The binder covers a largely β-strand surface of a bacterial DUF695 domain-containing protein. Nonpolar side chains lie across the middle of this surface, with basic residues on one side and acidic residues on the other.

Target sequence: MSDDQNTIYTFDYFINSWQDASQEMKDIFIELKEYLEQMEGVSFDFKGRAGISYSLRAKHDNQKDRELFAMIDVIDDDPENRWLSICFYGDLITDPDDVGDLVPEGLLGEDAHCFDLYEPDAGEVSYLKERLKEACINASK

Starting binder, an 83-residue minibinder: MKKLTEEEKEKRLRKAKREFRFRILQFLEKVDEAEEEDEEEVLEELMELIDFLMDGYSLYQSEEFIEYAIRMLEAFVENLRKQ

Predicted complex (target, then binder):
């Protein structure tokens, strides 16, 4: 019988399958990945959990103990209303506007500092990019 | 007994949904990285999810949370079957 190896979710497969509502959030998800791609030493791991979330995990080559410095999740609990959750380790970022939330053990067993993007707001996206850059720089050290 | 504004109810519901989602994701991550056939550990994790669901119903008194949790459990089972 078939083994469960024929259904592999890649970033490209997921993006191509995303044709319904929330297209502005899809554009932002892509924009955030492209922003990270401009940084030296960044690589990605992608995990698809249909009906739950699709997770893009960014890692810097210099990290020794952690598997990522940021996690960008597409929340899929309602596929007609997808939105983004971006999580960091708190020691890699600042949150000057105090808009993030602590999620105990939310990043591979360590506490996470997470930001929810429910609407396609350019100001919020810019704030998240600043956090992504900050986290990447700190993770590279 | 608390009287909550609509904004406070939305915030509490959002937090409950987030916590349940993260517990499911943590479980799925452990399964992805699990050493083989530790059925007792898997059962213990499932019982913790069920306990959280029962606490969530009792604490939040929200049929919307329960409907969310059912959809998430269905997705959880589907993701386990693909493991």
């Amino acid at each position: 019988m078939s083994d469960d190896q024929n259904t592999i979710y890649t970033f490209d497969y997921f993006i191509n399958s995303w044709q319904d509502a929330s297209q502005e959030m899809k554009d932002i998800f892509i924009e955030l990945k492209e922003y990270l791609e401009q940084m030296e030493g960044v690589s990605f791991d992608f995990k698809g959990r249909a009906g739950i979330s699709y997770s893009l995990r960014a890692k810097h080559d210099n990290q020794k103990d952690r598997e990522l410095f940021a996690m960008i999740d597409v929340i899929d609990d309602d596929p007609e209303n997808r939105w983004l959750s971006i999580c960091f380790y708190g020691d890699l970022i600042t949150d000057p506007d105090d808009v993030g939330d602590l999620v105990p053990e939310g990043l591979l067993g360590e506490d996470a500092h997470c930001f929810d993007l429910y609407e396609p707001d350019a100001g919020e996206v810019s704030y998240l990019k600043e956090r992504l850059k900050e986290a990447c720089i700190n993770a590279s050290k | 007994m608390k009287k909550l504004t609509e904004e406070e109810k939305e915030k509490r519901l959002r937090k409950a949904k987030r916590e349940f989602r993260f517990r499911i994701l943590q479980f799925l991550e452990k399964v992805d990285e699990a050493e083989e056939e530790d059925e007792e550990e898997v059962l213990e994790e499932l019982m913790e999810l069920i306990d959280f669901l029962m606490d969530g119903y009792s604490l939040y008194q929200s049929e919307e949370f329960i409907e969310y949790a059912i959809r998430m459990l269905e997705a959880f089972v589907e993701n386990l079957r693909k493991q």

All structures here are computed, and every change in binding is a prediction rather than a measurement.

Binder helix 1 runs from the target's acidic D101 and D116, past V103 and I52, to the basic K47, R49 and R57. Helix 3 lies alongside, over target residues 49 to 52 and D77. Each mutant is built from and compared with the reference, the best design so far, which is initially the starting binder. Replacements always refer to the binder.

We begin with F22L in helix 1, where the phenylalanine rests on target V103 and G106. The prediction suggests unchanged binding, so the reference stays. Leucine keeps only V103, while binder R18, R21 and L25 pick up contacts with target V103, I52 and R49, respectively. A smaller hydrophobic side chain seems to be enough here.

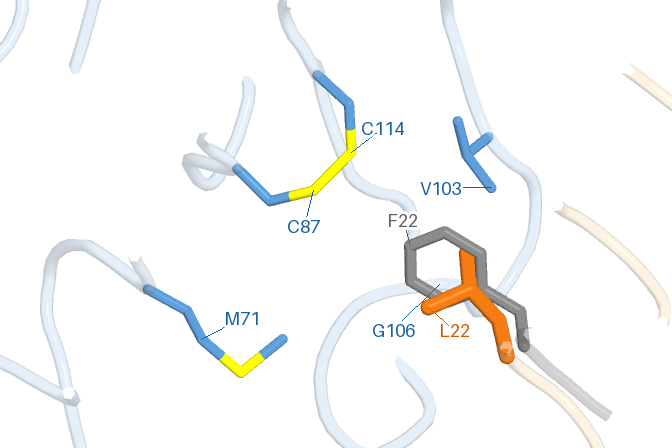
F22L near target V103 and G106, with the old side chain in gray, the new one in orange and target residues in blue. Throughout, dashed lines are the polar contacts of just the one model drawn; some don't hold up in repeat predictions, and the text doesn't count them.

Next come E29R, M72F and N79S. Binder E29 forms salt bridges with target K47 and R57 and touches L108. In helix 3, M72 lies against target I52, and N79 touches R49 and hydrogen-bonds to the A50 backbone. If you make these replacements, predicted binding falls sharply, and the mutant is dropped. No reliable pose emerges. An arginine facing basic residues is a plausible cause, but it cannot be separated from the other changes.

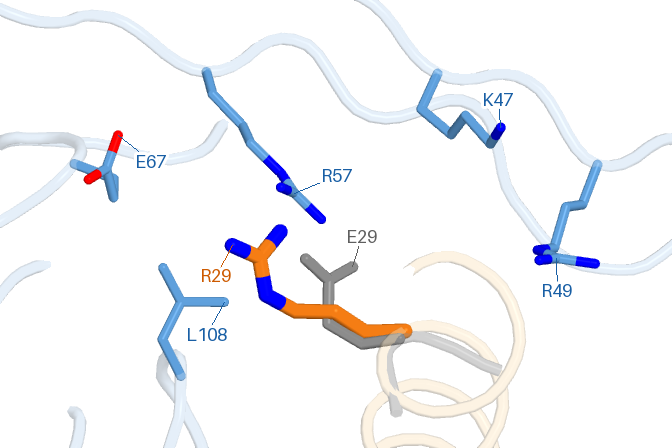
E29R with target K47, R49, R57, E67 and L108.

Now take R18K, E29D and Q83M. Binder R18 pairs with target D101 and D116, E29 with K47 and R57, and the terminal Q83 has no lasting contact. Against the reference, computed binding is equivalent, and nothing is kept. K18 preserves both salt bridges, D29 pairs with target R49 and R57, and M83 only grazes R49. Side-chain length apparently has some latitude when charge is conserved.

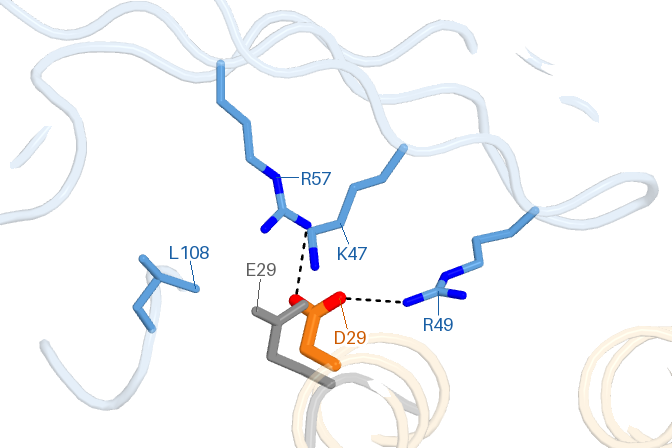
E29D with target K47, R49, R57 and L108.

Another mutant combines R14I, Y68H and R71Q. Binder R14 leans on target Y118, Y68 touches and hydrogen-bonds to target D77, and R71 just reaches D77. The prediction marks this as probably a worse binder, and it is set aside. I14 hardly meets Y118, and H68 touches D77 without the hydrogen bond, although Q71 bonds to the D77 backbone. The weakened contacts may outweigh the new one.

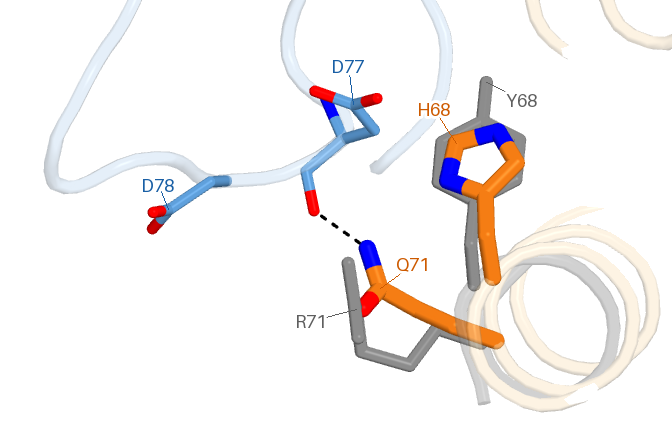
Y68H and R71Q beside target D77 and D78.

Consider R21Q, Y68F and F76N. Binder R21 lies against target I75, Y68 bonds to target D77, and F76 brushes target I52. With these replacements, the binder is predicted to hold the target far less firmly, and the reference stands. The pose is too uncertain to read contacts from. A shorter side chain at 21, the missing hydroxyl at 68 or a polar residue at 76 could each contribute.

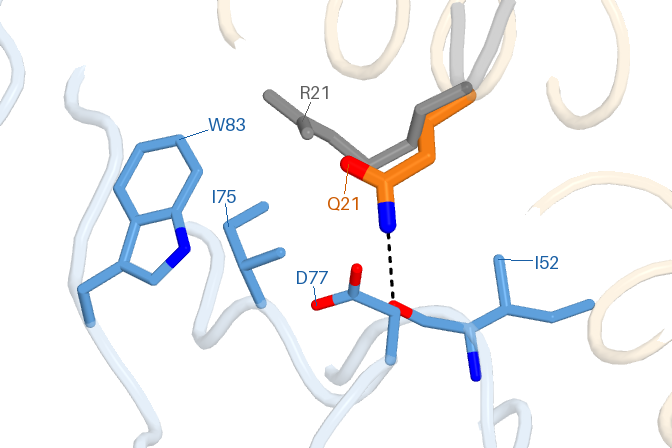
R21Q with target I52, I75, D77 and W83.

F22L returns, together with E29D and D32E. Binder F22 covers target V103 and G106, E29 pairs with K47 and R57, and D32 pairs with K47 and R49. Modelling suggests about the same binding, so none is adopted. L22 keeps both contacts, D29 bridges to target R49 and R57, and E32 retains its partners. Binder K15 also reaches target D101. The basic patch seems to accept either acidic side chain.

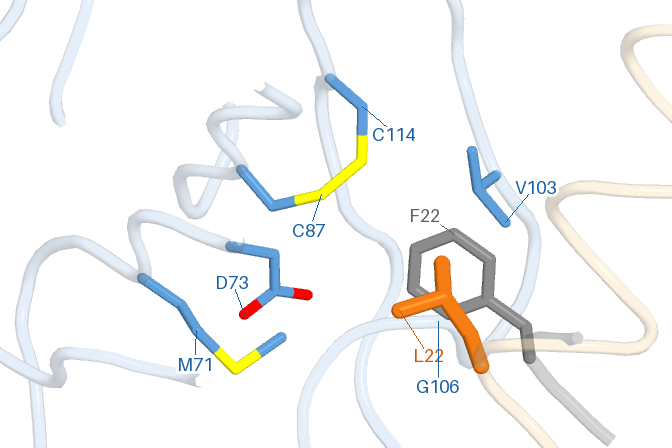
F22L with target M71, C87, V103 and G106.

F22L is then joined by Q26N and E33K, all in helix 1. Binder F22 sits on target V103 and G106, Q26 hydrogen-bonds to the target's E105 backbone, and E33 has no regular partner. If you make these three, predicted binding goes up, and this mutant becomes the reference. L22 adds target C87 to its contacts, N26 touches L108 and bonds to the G109 backbone, and K33 forms a salt bridge with E67. Binder K15 pairs with target D101, and R18 extends over V103 and C114. Since F22L alone was neutral, the gain probably needs one or both of its companions, perhaps through the new charge pair or a closer fit to the target loop.

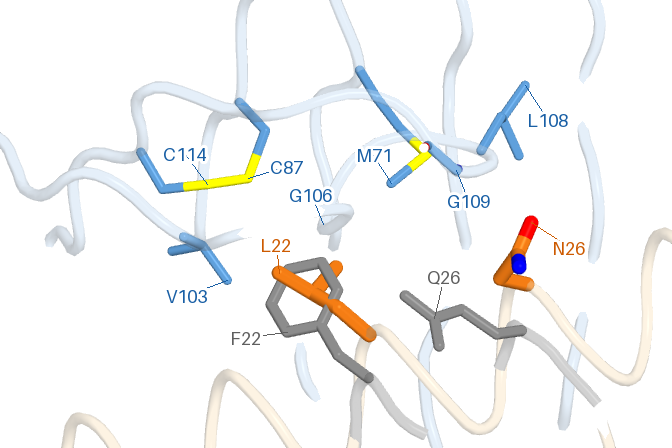
F22L and Q26N with target C87, V103, G106, L108 and G109.

I24V shortens a helix 1 residue that only skims target I52. Predicted binding matches the reference, which is retained. Valine skims I52 too, and binder L22 loses target C87 at no evident cost. Position 24 appears peripheral.

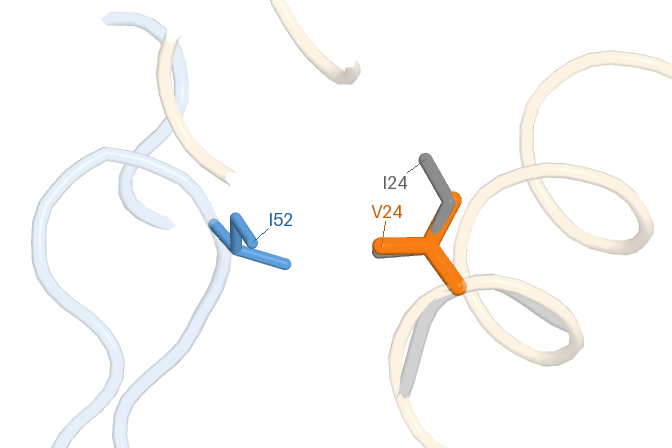
I24V beside target I52.

The next replacements are K15R, R71I and A75L. In the current reference, K15 and R71 form salt bridges with target D101 and D77, respectively, and A75 sits against target G51 and I52. This is probably a weaker binder according to the prediction, and it is not kept. R15 and L75 preserve their contacts, but I71 has no stable partner. Binder M72 loses target D77, and N79 loses its bond to the A50 backbone. Together these losses suggest that helix 3 is less well seated.

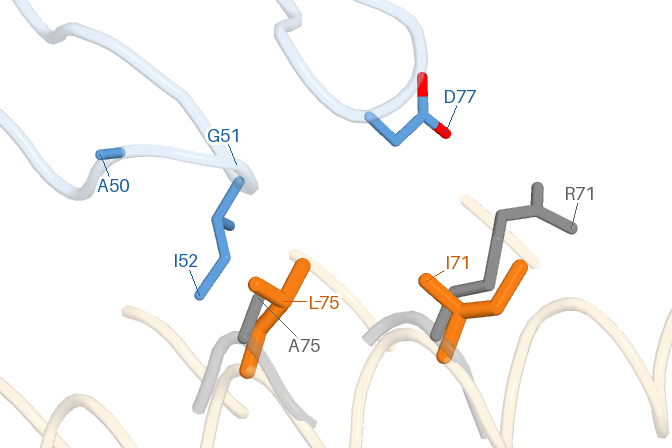
A75L and R71I with target A50, G51, I52 and D77.

Y68I, A75I and K82I put three isoleucines into helix 3. Binder Y68 rests on target D77, A75 on G51 and I52, and K82 lightly touches Y9. The modelled hold on the target is much weaker, and the mutant is discarded. The pose shifts: binder I68 scarcely reaches target D77, binder I75 keeps only I52, and binder I82 meets M1. Binder L25 and M72 both leave target I52, and R71 loses its salt bridge. These β-branched side chains may fit the helix or the surface poorly, though none is isolated.

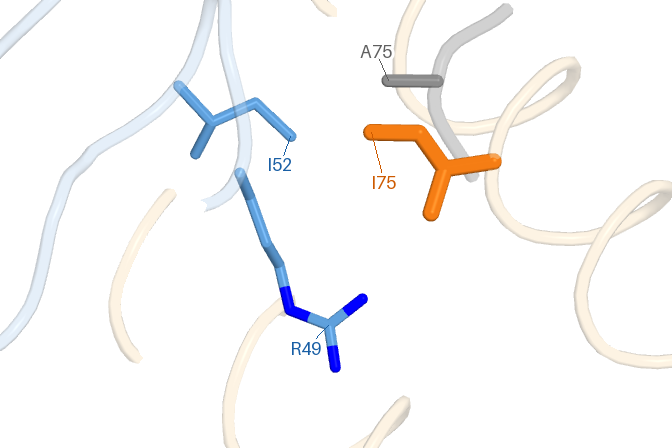
A75I with target R49 and I52, the old binder laid onto the new pose.

D32G removes a helix 1 side chain that now pairs with target R49. The calculation suggests unchanged binding, and the aspartate stays. Glycine makes no persistent contact, binder L22 loses target C87, and N26 loses its bond to the G109 backbone. None of these interactions seems essential.

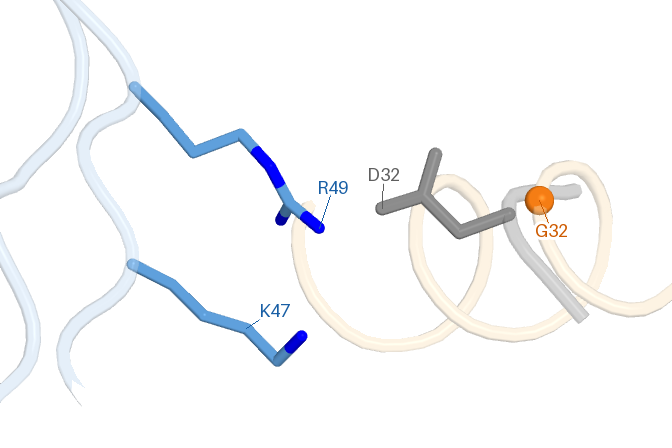
D32G with target K47 and R49.

Now try R18S, D32K and K33F. Binder R18 bridges target D101 and D116 while lying across V103 and C114, D32 pairs with R49, and K33 pairs with E67. If you make this set, expected binding drops steeply, so the reference is unchanged. S18 and F33 find no lasting partners, and K32 puts a positive charge near target K47. Binder E29 also loses target K47 and L108. Because removing the acid at 32 was tolerated, the likelier causes are the new repulsion and the lost interactions at 18 and 33.

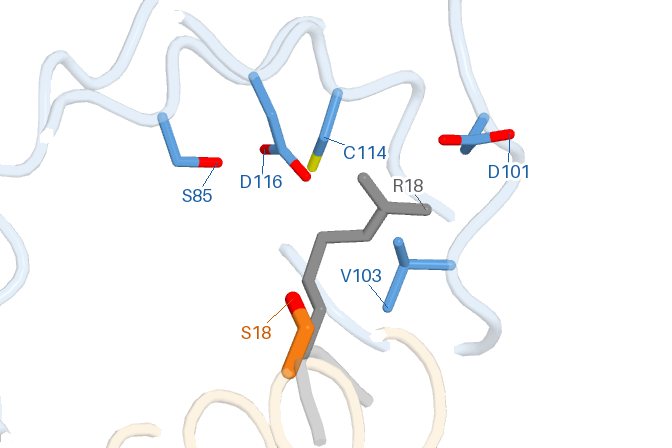
R18S with target D101, V103, C114 and D116.

M72F is tested alone, replacing a methionine that touches target I52 and D77. Relative to the reference, predicted binding is worse, and methionine is retained. Phenylalanine touches the same residues, but binder R21 leaves target I52 and gains a hydrogen bond to S85. The rigid ring may disturb neighbouring packing that the flexible methionine allows.

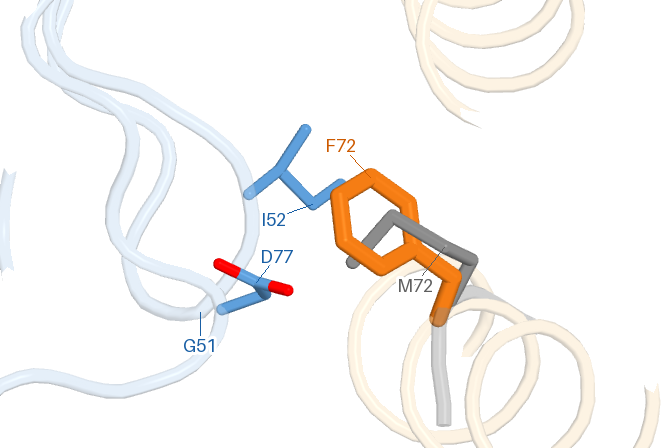
M72F with target G51, I52 and D77.

A75M lengthens the binder side chain facing target G51 and I52. It is predicted to be a roughly neutral change and is not carried forward. Methionine keeps both contacts, binder K82 gains a hydrogen bond to target Y9, and R71 loses its salt bridge to D77. Size alone therefore seems not to explain the earlier mutants with leucine or isoleucine at 75, which also carried other replacements.

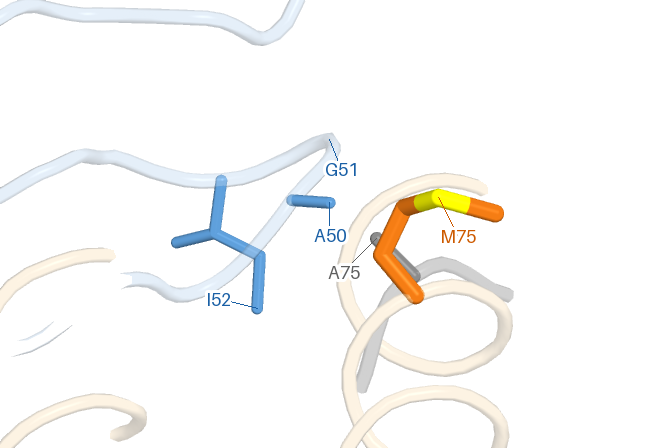
A75M with target A50, G51 and I52.

F76A removes a helix 3 ring that makes only glancing contact with target I52. With F76A, the binder is predicted to hold the target more firmly, and it becomes the reference. Alanine's contact with I52 is just as marginal, so the contacts do not explain the gain. Alanine may let the helices settle differently, but that is conjecture.

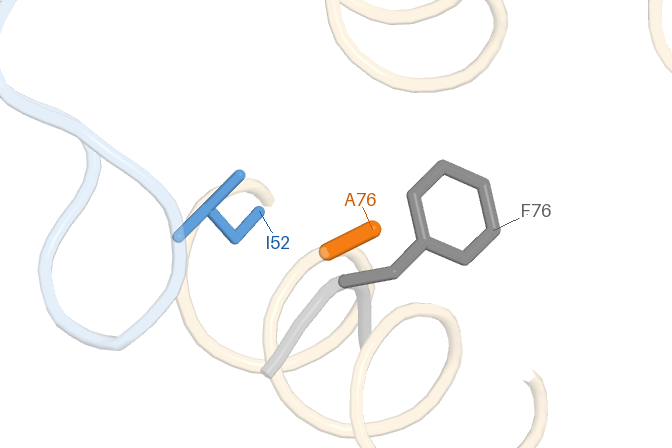
F76A beside target I52.

M72F is tried again, now with alanine at 76; the methionine still touches target I52 and D77. The prediction again suggests poorer binding, and the replacement is rejected. F72 keeps both contacts, and binder R21 again trades target I52 for a hydrogen bond to S85. Binder R18 also loses its packing against target D116, and Y68 against D77. Removing the nearby ring apparently does not make room for one here.

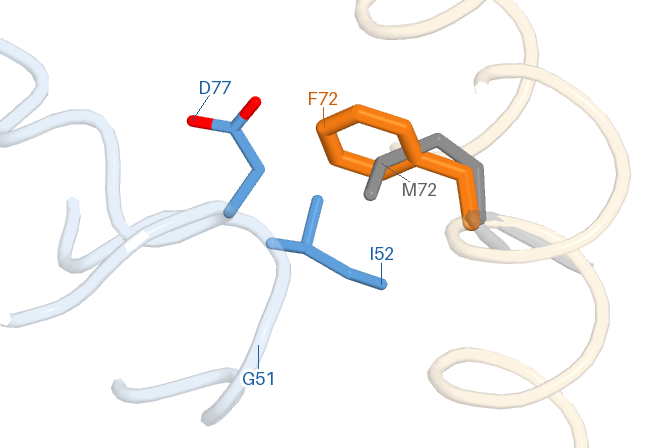
M72F with target G51, I52 and D77.

The best design overall carries F22L, Q26N, E33K and F76A. Its modelled interface is confident, and it is predicted to bind far better than the starting binder.

Final sequence: MKKLTEEEKEKRLRKAKREFRLRILNFLEKVDKAEEEDEEEVLEELMELIDFLMDGYSLYQSEEFIEYAIRMLEAAVENLRKQ

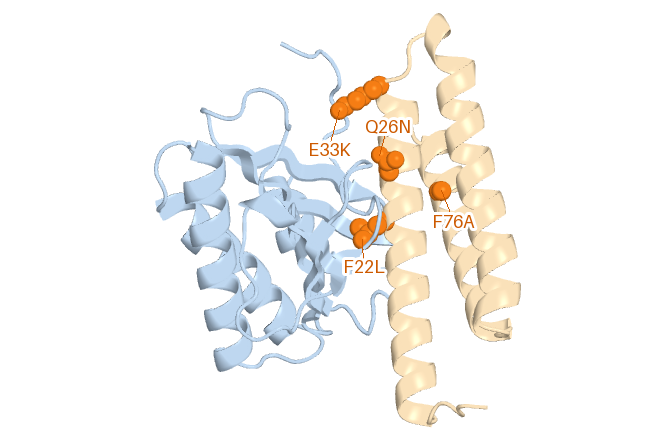
The final complex, with the target in pale blue, the binder in pale orange and side chains that differ from the start as orange spheres.

For this target, the predictions favor a helix 1 whose charges complement the surface: arginine or lysine at 18 for target D101 and D116, supported by a basic residue at 15, and an acid at 29 for the patch around target R57. Lysine at 33, facing target E67, and asparagine at 26, against L108 and G109, belong to the favored combination, though their separate contributions are unknown. The acid at 32 appears dispensable.

Between the charged ends, the models favor hydrophobic cover: leucine or phenylalanine at 22 over target V103, with binder R21, L25 and M72 around target I52. In helix 3, they prefer methionine to phenylalanine at 72 and alanine to phenylalanine at 76, and accept alanine or methionine at 75. Binder Y68 and N79 are worth retaining, although neither was varied alone. The clearest replacement to avoid is phenylalanine at 72. On the evidence of combined mutants, the predictions also disfavor positive charge at 29 or 32, a short uncharged residue at 18, and several isoleucines along helix 3.